Student: What surface of the target does this binder cover?

Tutor: A patch of helices and loops on a DUF1798 family protein from Bacillales, where exposed aromatic side chains lie among charged ones. The 74-residue minibinder lays its strands across it. Every structure here, and every verdict on whether a change helps or hurts binding, is computed rather than measured.

Student: The target sequence is: MLDKIYMETLTVQLLQFTEKADKIYESVREEGKERDFYREVKPFVDEVDAVLKLWTPNMREWMKAEEFTHLFPQQIEQTANNLADVVVQAFFPKTSYKRFKSHIQSVRFILQNVLTEIQHKL

The starting binder is: MPEEERRTETFTKRELKALLKALSGARIDIYRDEDGNIVSFFAFFKKDDLWIIFVADVDPDEETVDVEIYVAER

This is the structural model for those sequences.
């Protein structure tokens, strides 16, 4: 039922999305230009949502079956929601810098911990 | 072809509070200063076949706030 390598792949993808969102935000703030909604915003947000729809329930079920030493289930749900929010927020220059960076750092921290624990279970 | 609409609407601080209360069922990210004044917010939700986004920087010293509103088809 659970494919640990598949979960590792999804977690790496989520980390890549997190870094991409961070770079998008820096670019949008620096340039002050809005990105094309249908060419850039929607496809990226939809891609992230699709991976989160796979990752979140599988992590929830895995944590019921096995012990994760440094993670709690509510951190998974919170991180998924935070990432879903920040990838949209990244495209809007009026998004608070301090708040955006705080959310990115929190998402990155949890996803890195998830990845480390997955890799120890391979 | 999908279309988006982008507009800016001006709200008084009282109207802003009413807007945020009306959006309480959406995912809203509100940033406040040390005194509890709203200084920024972002709201995103999907309703029917639409994506709806509200974004604002709020100056606590101003009587009004300009809220950017984006409406796009899903």
């Amino acid at each position: 039922m659970l494919d640990k390598i598949y979960m590792e792949t999804l977690t790496v993808q989520l980390l890549q999305f997190t870094e991409k969102a961070d770079k998008i935000y820096e670019s949008v703030r620096e340039e002050g230009k809005e990105r094309d909604f249908y060419r850039e915003v929607k496809p990226f947000v939809d891609e992230v949502d699709a991976v989160l729809k796979l990752w979140t329930p599988n992590m929830r079920e895995w944590m019921k079956a096995e012990e994760f030493t440094h993670l709690f289930p509510q951190q998974i749900e919170q991180t998924a929601n935070n990432l879903a929010d920040v990838v949209v927020q990244a495209f809007f220059p009026k998004t608070s810098y301090k708040r955006f960076k705080s959310h990115i750092q929190s998402v990155r921290f949890i996803l890195q911990n998830v990845l480390t624990e997955i890799q120890h279970k391979l | 072809m999908p279309e988006e609409e982008r507009r800016t609407e001006t709200f008084t601080k009282r109207e802003l509070k009413a807007l945020l209360k009306a959006l309480s069922g959406a995912r809203i990210d509100i940033y406040r200063d040390e005194d509890g004044n709203i200084v920024s917010f972002f709201a995103f939700f999907k309703k029917d076949d639409l994506w709806i986004i509200f974004v604002a920087d709020v100056d606590p010293d101003e009587e009004t706030v300009d809220v950017e509103i984006y409406v796009a088809e899903r």

How do they meet?

Tutor: Binder F42, F44, W51, I53 and Y70 cover a hydrophobic area including target F37, V88 and F92, with salt bridges around it. Each step modifies the best design so far, which we call the reference.

Student: Good or bad for predicted binding: P2Y/Y31T/I53Y?

Tutor: Bad, so the reference stays. In the starting binder, loop residue P2 rests on target Y38, while Y31 in strand 2 meets target R99 and I53 in strand 4 meets target F92. The variant has no reliable bound arrangement. Tyrosine might crowd F92, but the three changes cannot be separated.

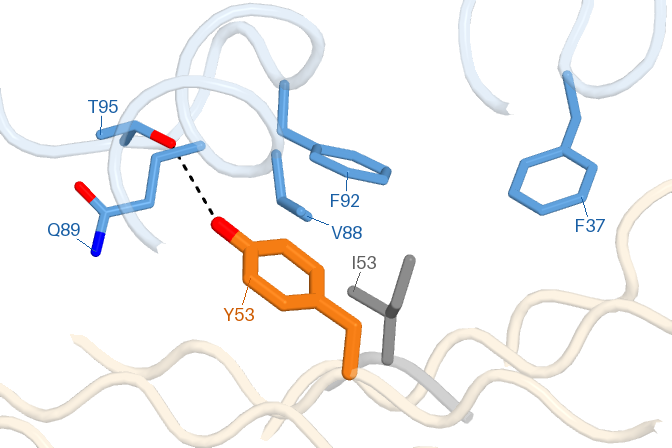
Binder change I53Y near target F37, V88, Q89 and F92, with the old side chain gray, the new one orange and target residues blue. Only one of the repeated predictions is pictured each time, with dashes for its possible hydrogen bonds; some don't hold up in repeat predictions, and the text doesn't count them.

Student: Would D29S/W51V/V55Y be expected to bind better or worse than the reference?

Tutor: Worse, and it is dropped. Binder D29 in strand 2 hydrogen-bonds to target Q89 and pairs with R99. In strand 4, W51 covers target F37, K42 and V45, and V55 touches F92 and K94. The variant cannot be placed confidently, though losing a charge and a broad aromatic ring is plausibly costly.

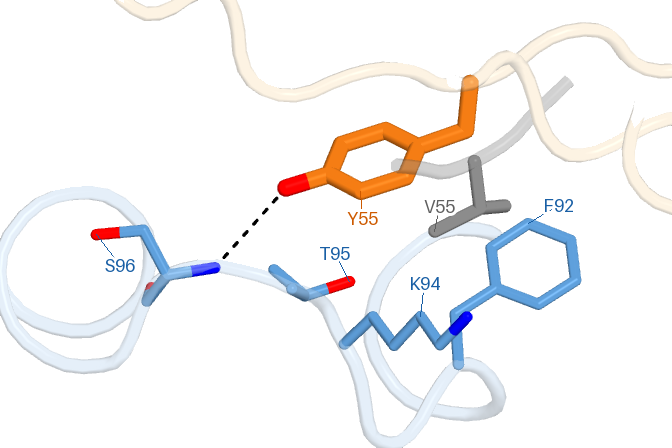
Binder change V55Y beside target F92, K94, T95 and S96.

Student: Is E68D a predicted improvement over the reference?

Tutor: Yes, a large one, and it becomes the reference. Binder E68 in strand 5 forms a salt bridge with target K94 but also lies near negatively charged target E34. Aspartate, one methylene shorter, keeps the bridge and the packing against K94. The gain belongs to this single change and may reflect less repulsion from E34.

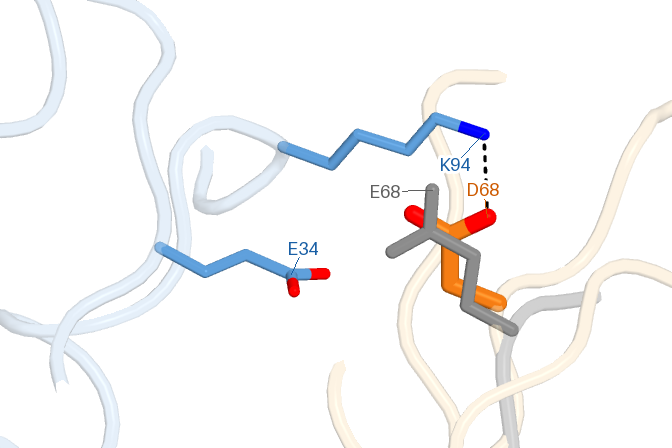
Binder change E68D with target E34 and K94.

Student: So if I introduce E3R/Y31D, does modelled binding go down?

Tutor: No, it goes up, and both are kept. Binder loop position 3 bonds to target Y38 through its backbone either way. Binder Y31 leans on target K98 and R99, whereas D31 forms a salt bridge with K98, hydrogen-bonds to S96 and still touches R99. An acid suits this basic patch and probably contributes, though it is not isolated. Binder R6 loses a hydrogen bond to the backbone of target R35.

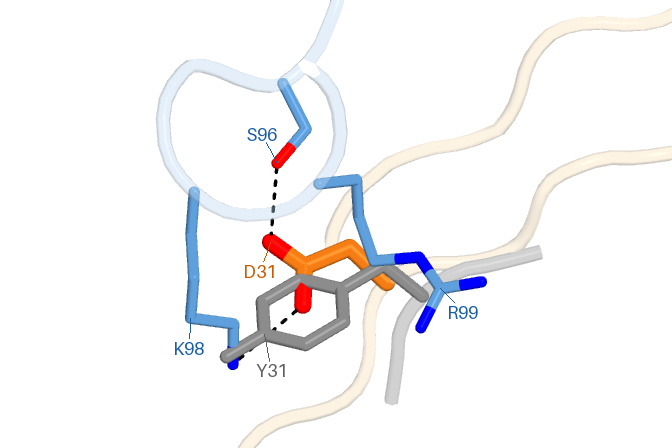
Binder change Y31D among target S96, K98 and R99.

Student: Is E4A/V55T/D57E good or bad for binding?

Tutor: Good, by prediction, so all three carry forward. In binder strand 1, E4 lies against target F37, while A4 lies against Y38. In strand 4, T55 only grazes target K94, which V55 packs against, and position 57 keeps its K94 contact. Binder R6 stops packing on target E34, and D68, near E34 again in the reference model, is clear of it. No single change can claim the gain.

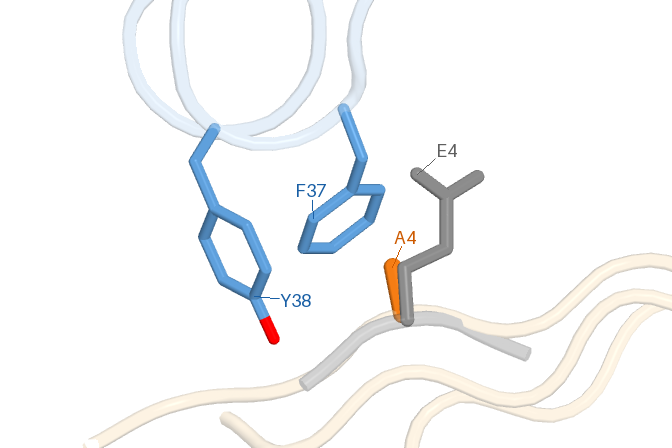
Binder change E4A beside target F37 and Y38.

Student: Would D31S/R74K bind better or worse than the reference?

Tutor: Worse, as computed, so neither stays. Binder S31 touches target R99 but gives up aspartate's bonds to S96 and K98. The terminal residue 74 hardly reaches target K42 in either form. Binder R32 also loses its backbone bond to target K98. The missing negative charge seems the likelier cause.

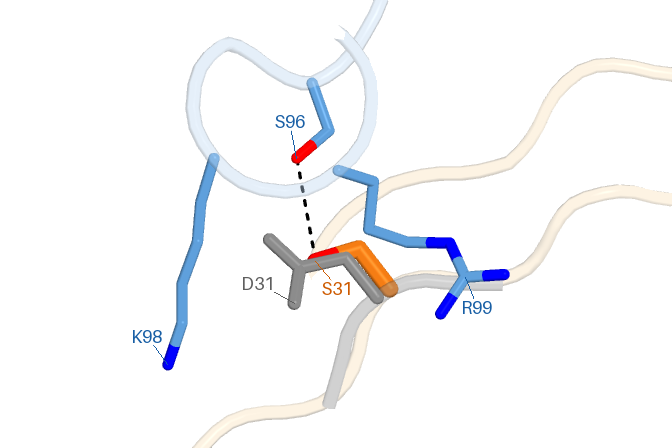
Binder change D31S with target S96, K98 and R99.

Student: Is F44L/D68P/R74Y an improvement?

Tutor: No, it is predicted to be a long step backward, with no trustworthy pose. In the reference, binder F44 in strand 3 covers target V88, D68 pairs with target K94, and R74 skims target K42. Proline removes the acid and could distort strand 5, but the blame may be shared.

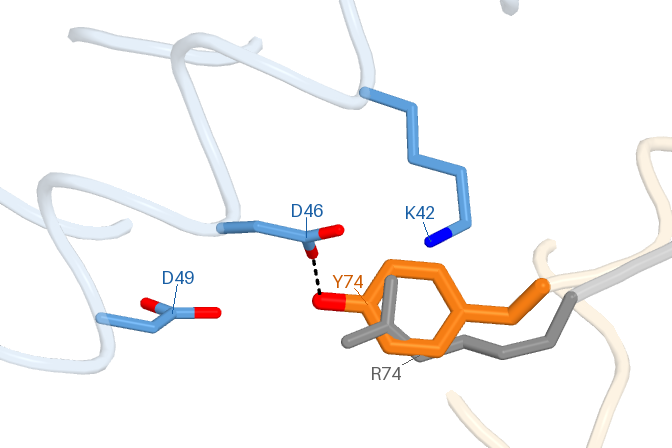
Binder change R74Y near target K42, D46 and D49.

Student: If I introduce R6Q/D31R, does binding go down?

Tutor: Yes, predicted binding drops sharply, and the variant's placement is uncertain. Glutamine cannot reproduce the salt bridge from binder R6 in strand 1 to target E34. Arginine at binder position 31 would bring a positive charge toward target K98 and R99, probably replacing attraction with repulsion.

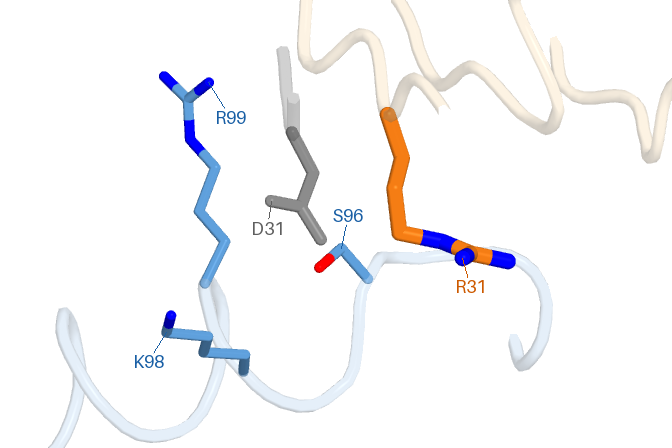
Binder change D31R beside target S96, K98 and R99.

Student: Good or bad: R3L/D29E/D66G?

Tutor: Bad for computed binding. Binder L3 retains the backbone bond to target Y38, and G66 in strand 5 retains the one to K94. Binder D29 bonds to target Q89, R99 and H103; E29 keeps the latter two bonds but loses Q89 and the packing on H103. Binder R32's backbone bond also goes. Glutamate may be too long for this spot.

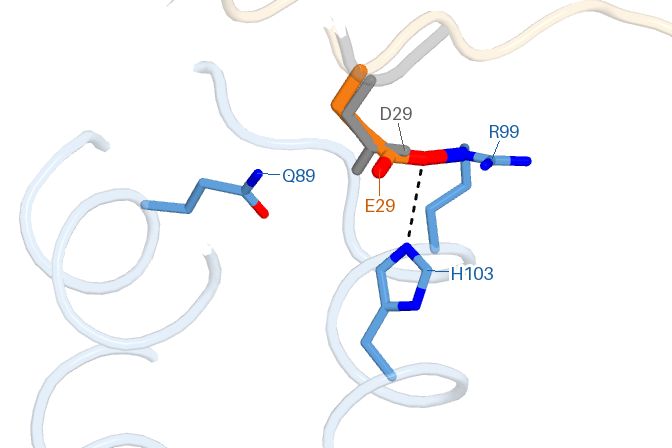
Binder change D29E with target Q89, R99 and H103.

Student: Would D29L/A56Y/D66K bind better or worse?

Tutor: Far worse in the prediction, without a dependable pose to inspect. Leucine cannot make binder D29's polar bonds. Binder A56 in strand 4 only brushes target K94, and D66 bonds to it through the backbone, so lysine there might bring like charges together. Any of these changes could contribute.

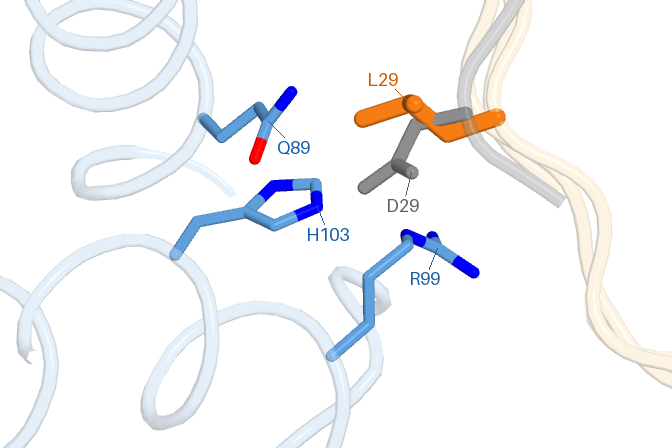
Binder change D29L among target Q89, R99 and H103.

Student: Does P2F/D31Y/Y70V improve on the reference?

Tutor: No, it is a large predicted setback. Binder F2 touches target Y38 as proline does. Binder Y31 lies against target S96, K98 and R99 without aspartate's bonds. In strand 5, V70 still meets target F92 but loses tyrosine's hydrogen bond and packing with E34. Binder R3's bond to Y38 goes too, and new contacts from binder A4 and R6 apparently cannot compensate.

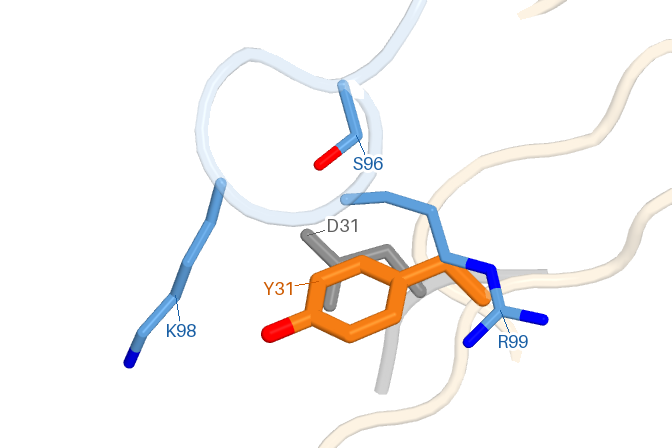
Binder change D31Y with target S96, K98 and R99.

Student: So with S24A/S40A/R74N, does binding go down?

Tutor: No, it is expected to go up, and this becomes the reference. Binder position 24 in the helix has no consistent target contact. Position 40 in strand 3 just grazes target K94 and S96, and position 74 grazes K42, both before and after. The contacts do not explain this gain.

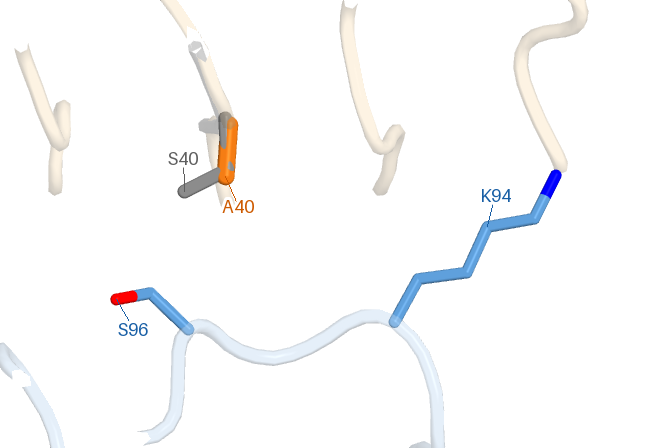
Binder change S40A near target K94 and S96.

Student: Good or bad for binding: D29E/K46R/D68S?

Tutor: Very bad, as modelled. Binder E29 keeps only the salt bridge to target R99, and S68 gives up the bridge to K94. Binder D31 also loses its bonds to target S96 and K98. In strand 3, R46 trades lysine's faint contact with target D49 for a bridge to target D46, which seems too little to offset those losses.

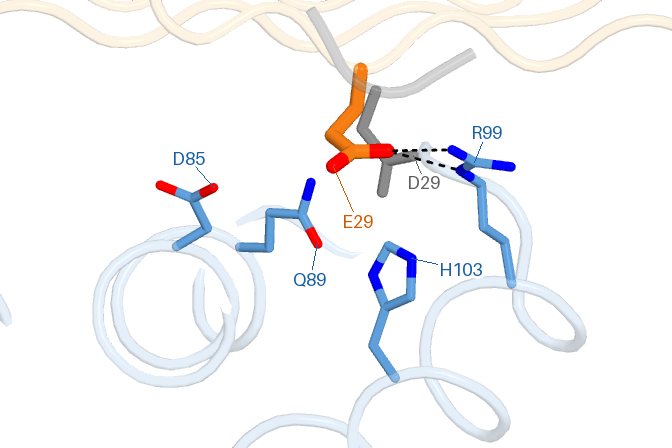
Binder change D29E beside target D85, Q89, R99 and H103.

Student: Would F44W/K46R/A56L bind better or worse than the reference?

Tutor: Much worse, by prediction. Yet binder W44 keeps the contact with target V88 and adds a hydrogen bond to D85, binder R46 again pairs with target D46, and L56, like alanine, scarcely meets target K94. These contacts leave the drop unexplained; extra bonds do not guarantee a better design.

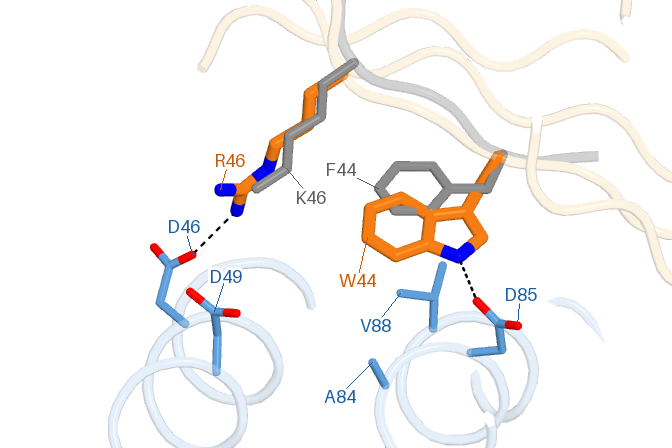
Binder changes F44W/K46R with target D46, D49, D85 and V88.

Student: Is I53V/Y70S/E73I an improvement?

Tutor: No, computed binding falls a long way. Binder V53 still touches target F92, and I73 in strand 5 preserves the backbone bond to Y38. Binder S70 reaches F92 but no longer E34, and A4 leaves Y38. Losing tyrosine's reach is a plausible cause, though not an isolated one.

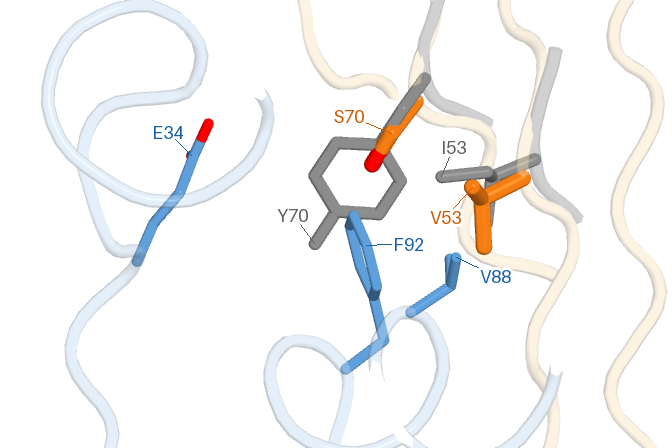
Binder changes I53V/Y70S near target E34, V88 and F92.

Student: If I introduce A4E/T55S/Y70F, does binding go down?

Tutor: Yes, it is predicted to drop, so the reference stands. Binder E4 only skims target F37 and Y38, where alanine sits against Y38, while S55 makes closer contact with K94 than threonine does. Binder F70 packs against target F37 and F92 but lacks the hydroxyl that bonds to E34. Valine, serine and phenylalanine all lose that bond, suggesting it matters, though each comes with other changes.

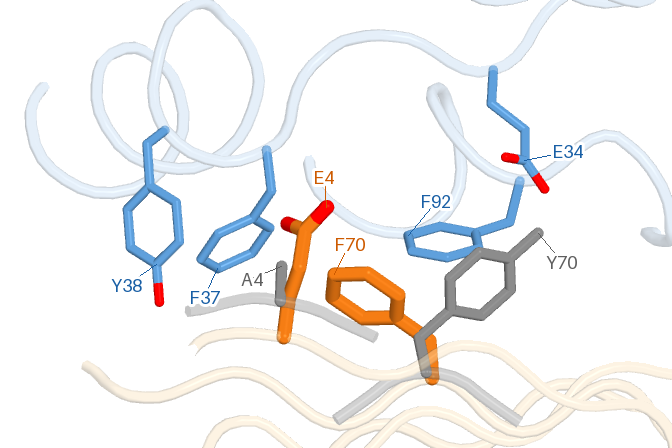
Binder changes A4E/Y70F with target E34, F37, Y38 and F92.

Student: Which design is best overall?

Tutor: The one carrying E3R/A4 in its opening residues and, in full, E3R/E4A/S24A/Y31D/S40A/V55T/D57E/E68D/R74N. It is predicted to bind far better than the start, with a confidently modelled interface. Its sequence is: MPRAERRTETFTKRELKALLKALAGARIDIDRDEDGNIVAFFAFFKKDDLWIIFTAEVDPDEETVDVDIYVAEN

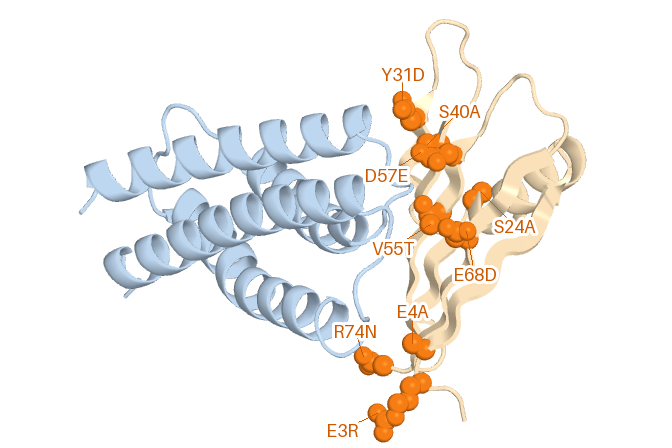
The whole final complex, with the target pale blue, the binder pale orange and side chains that differ from the start as orange spheres.

Student: What does this target want from a binder?

Tutor: The predictions favor short acids facing its basic residues: binder D68 at target K94, D31 at K98 and S96, and D29 at R99, Q89 and H103. Only the preference at 68 rests on a lone change. They also favor binder Y70, which spans target F92 and E34.

The best design retains hydrophobic cover from binder F42, F44, W51 and I53 over target F37, V45, V88 and F92. Binder R6 and R27 pair with target E34 and D85, and backbone bonds hold target Y38, K94, K98 and R99.

The predictions argue against lengthening or neutralizing those aspartates, putting a positive charge at binder position 31, or replacing Y70. More tentatively, since those changes come in groups, they favor leaving the hydrophobic side chains at their present sizes.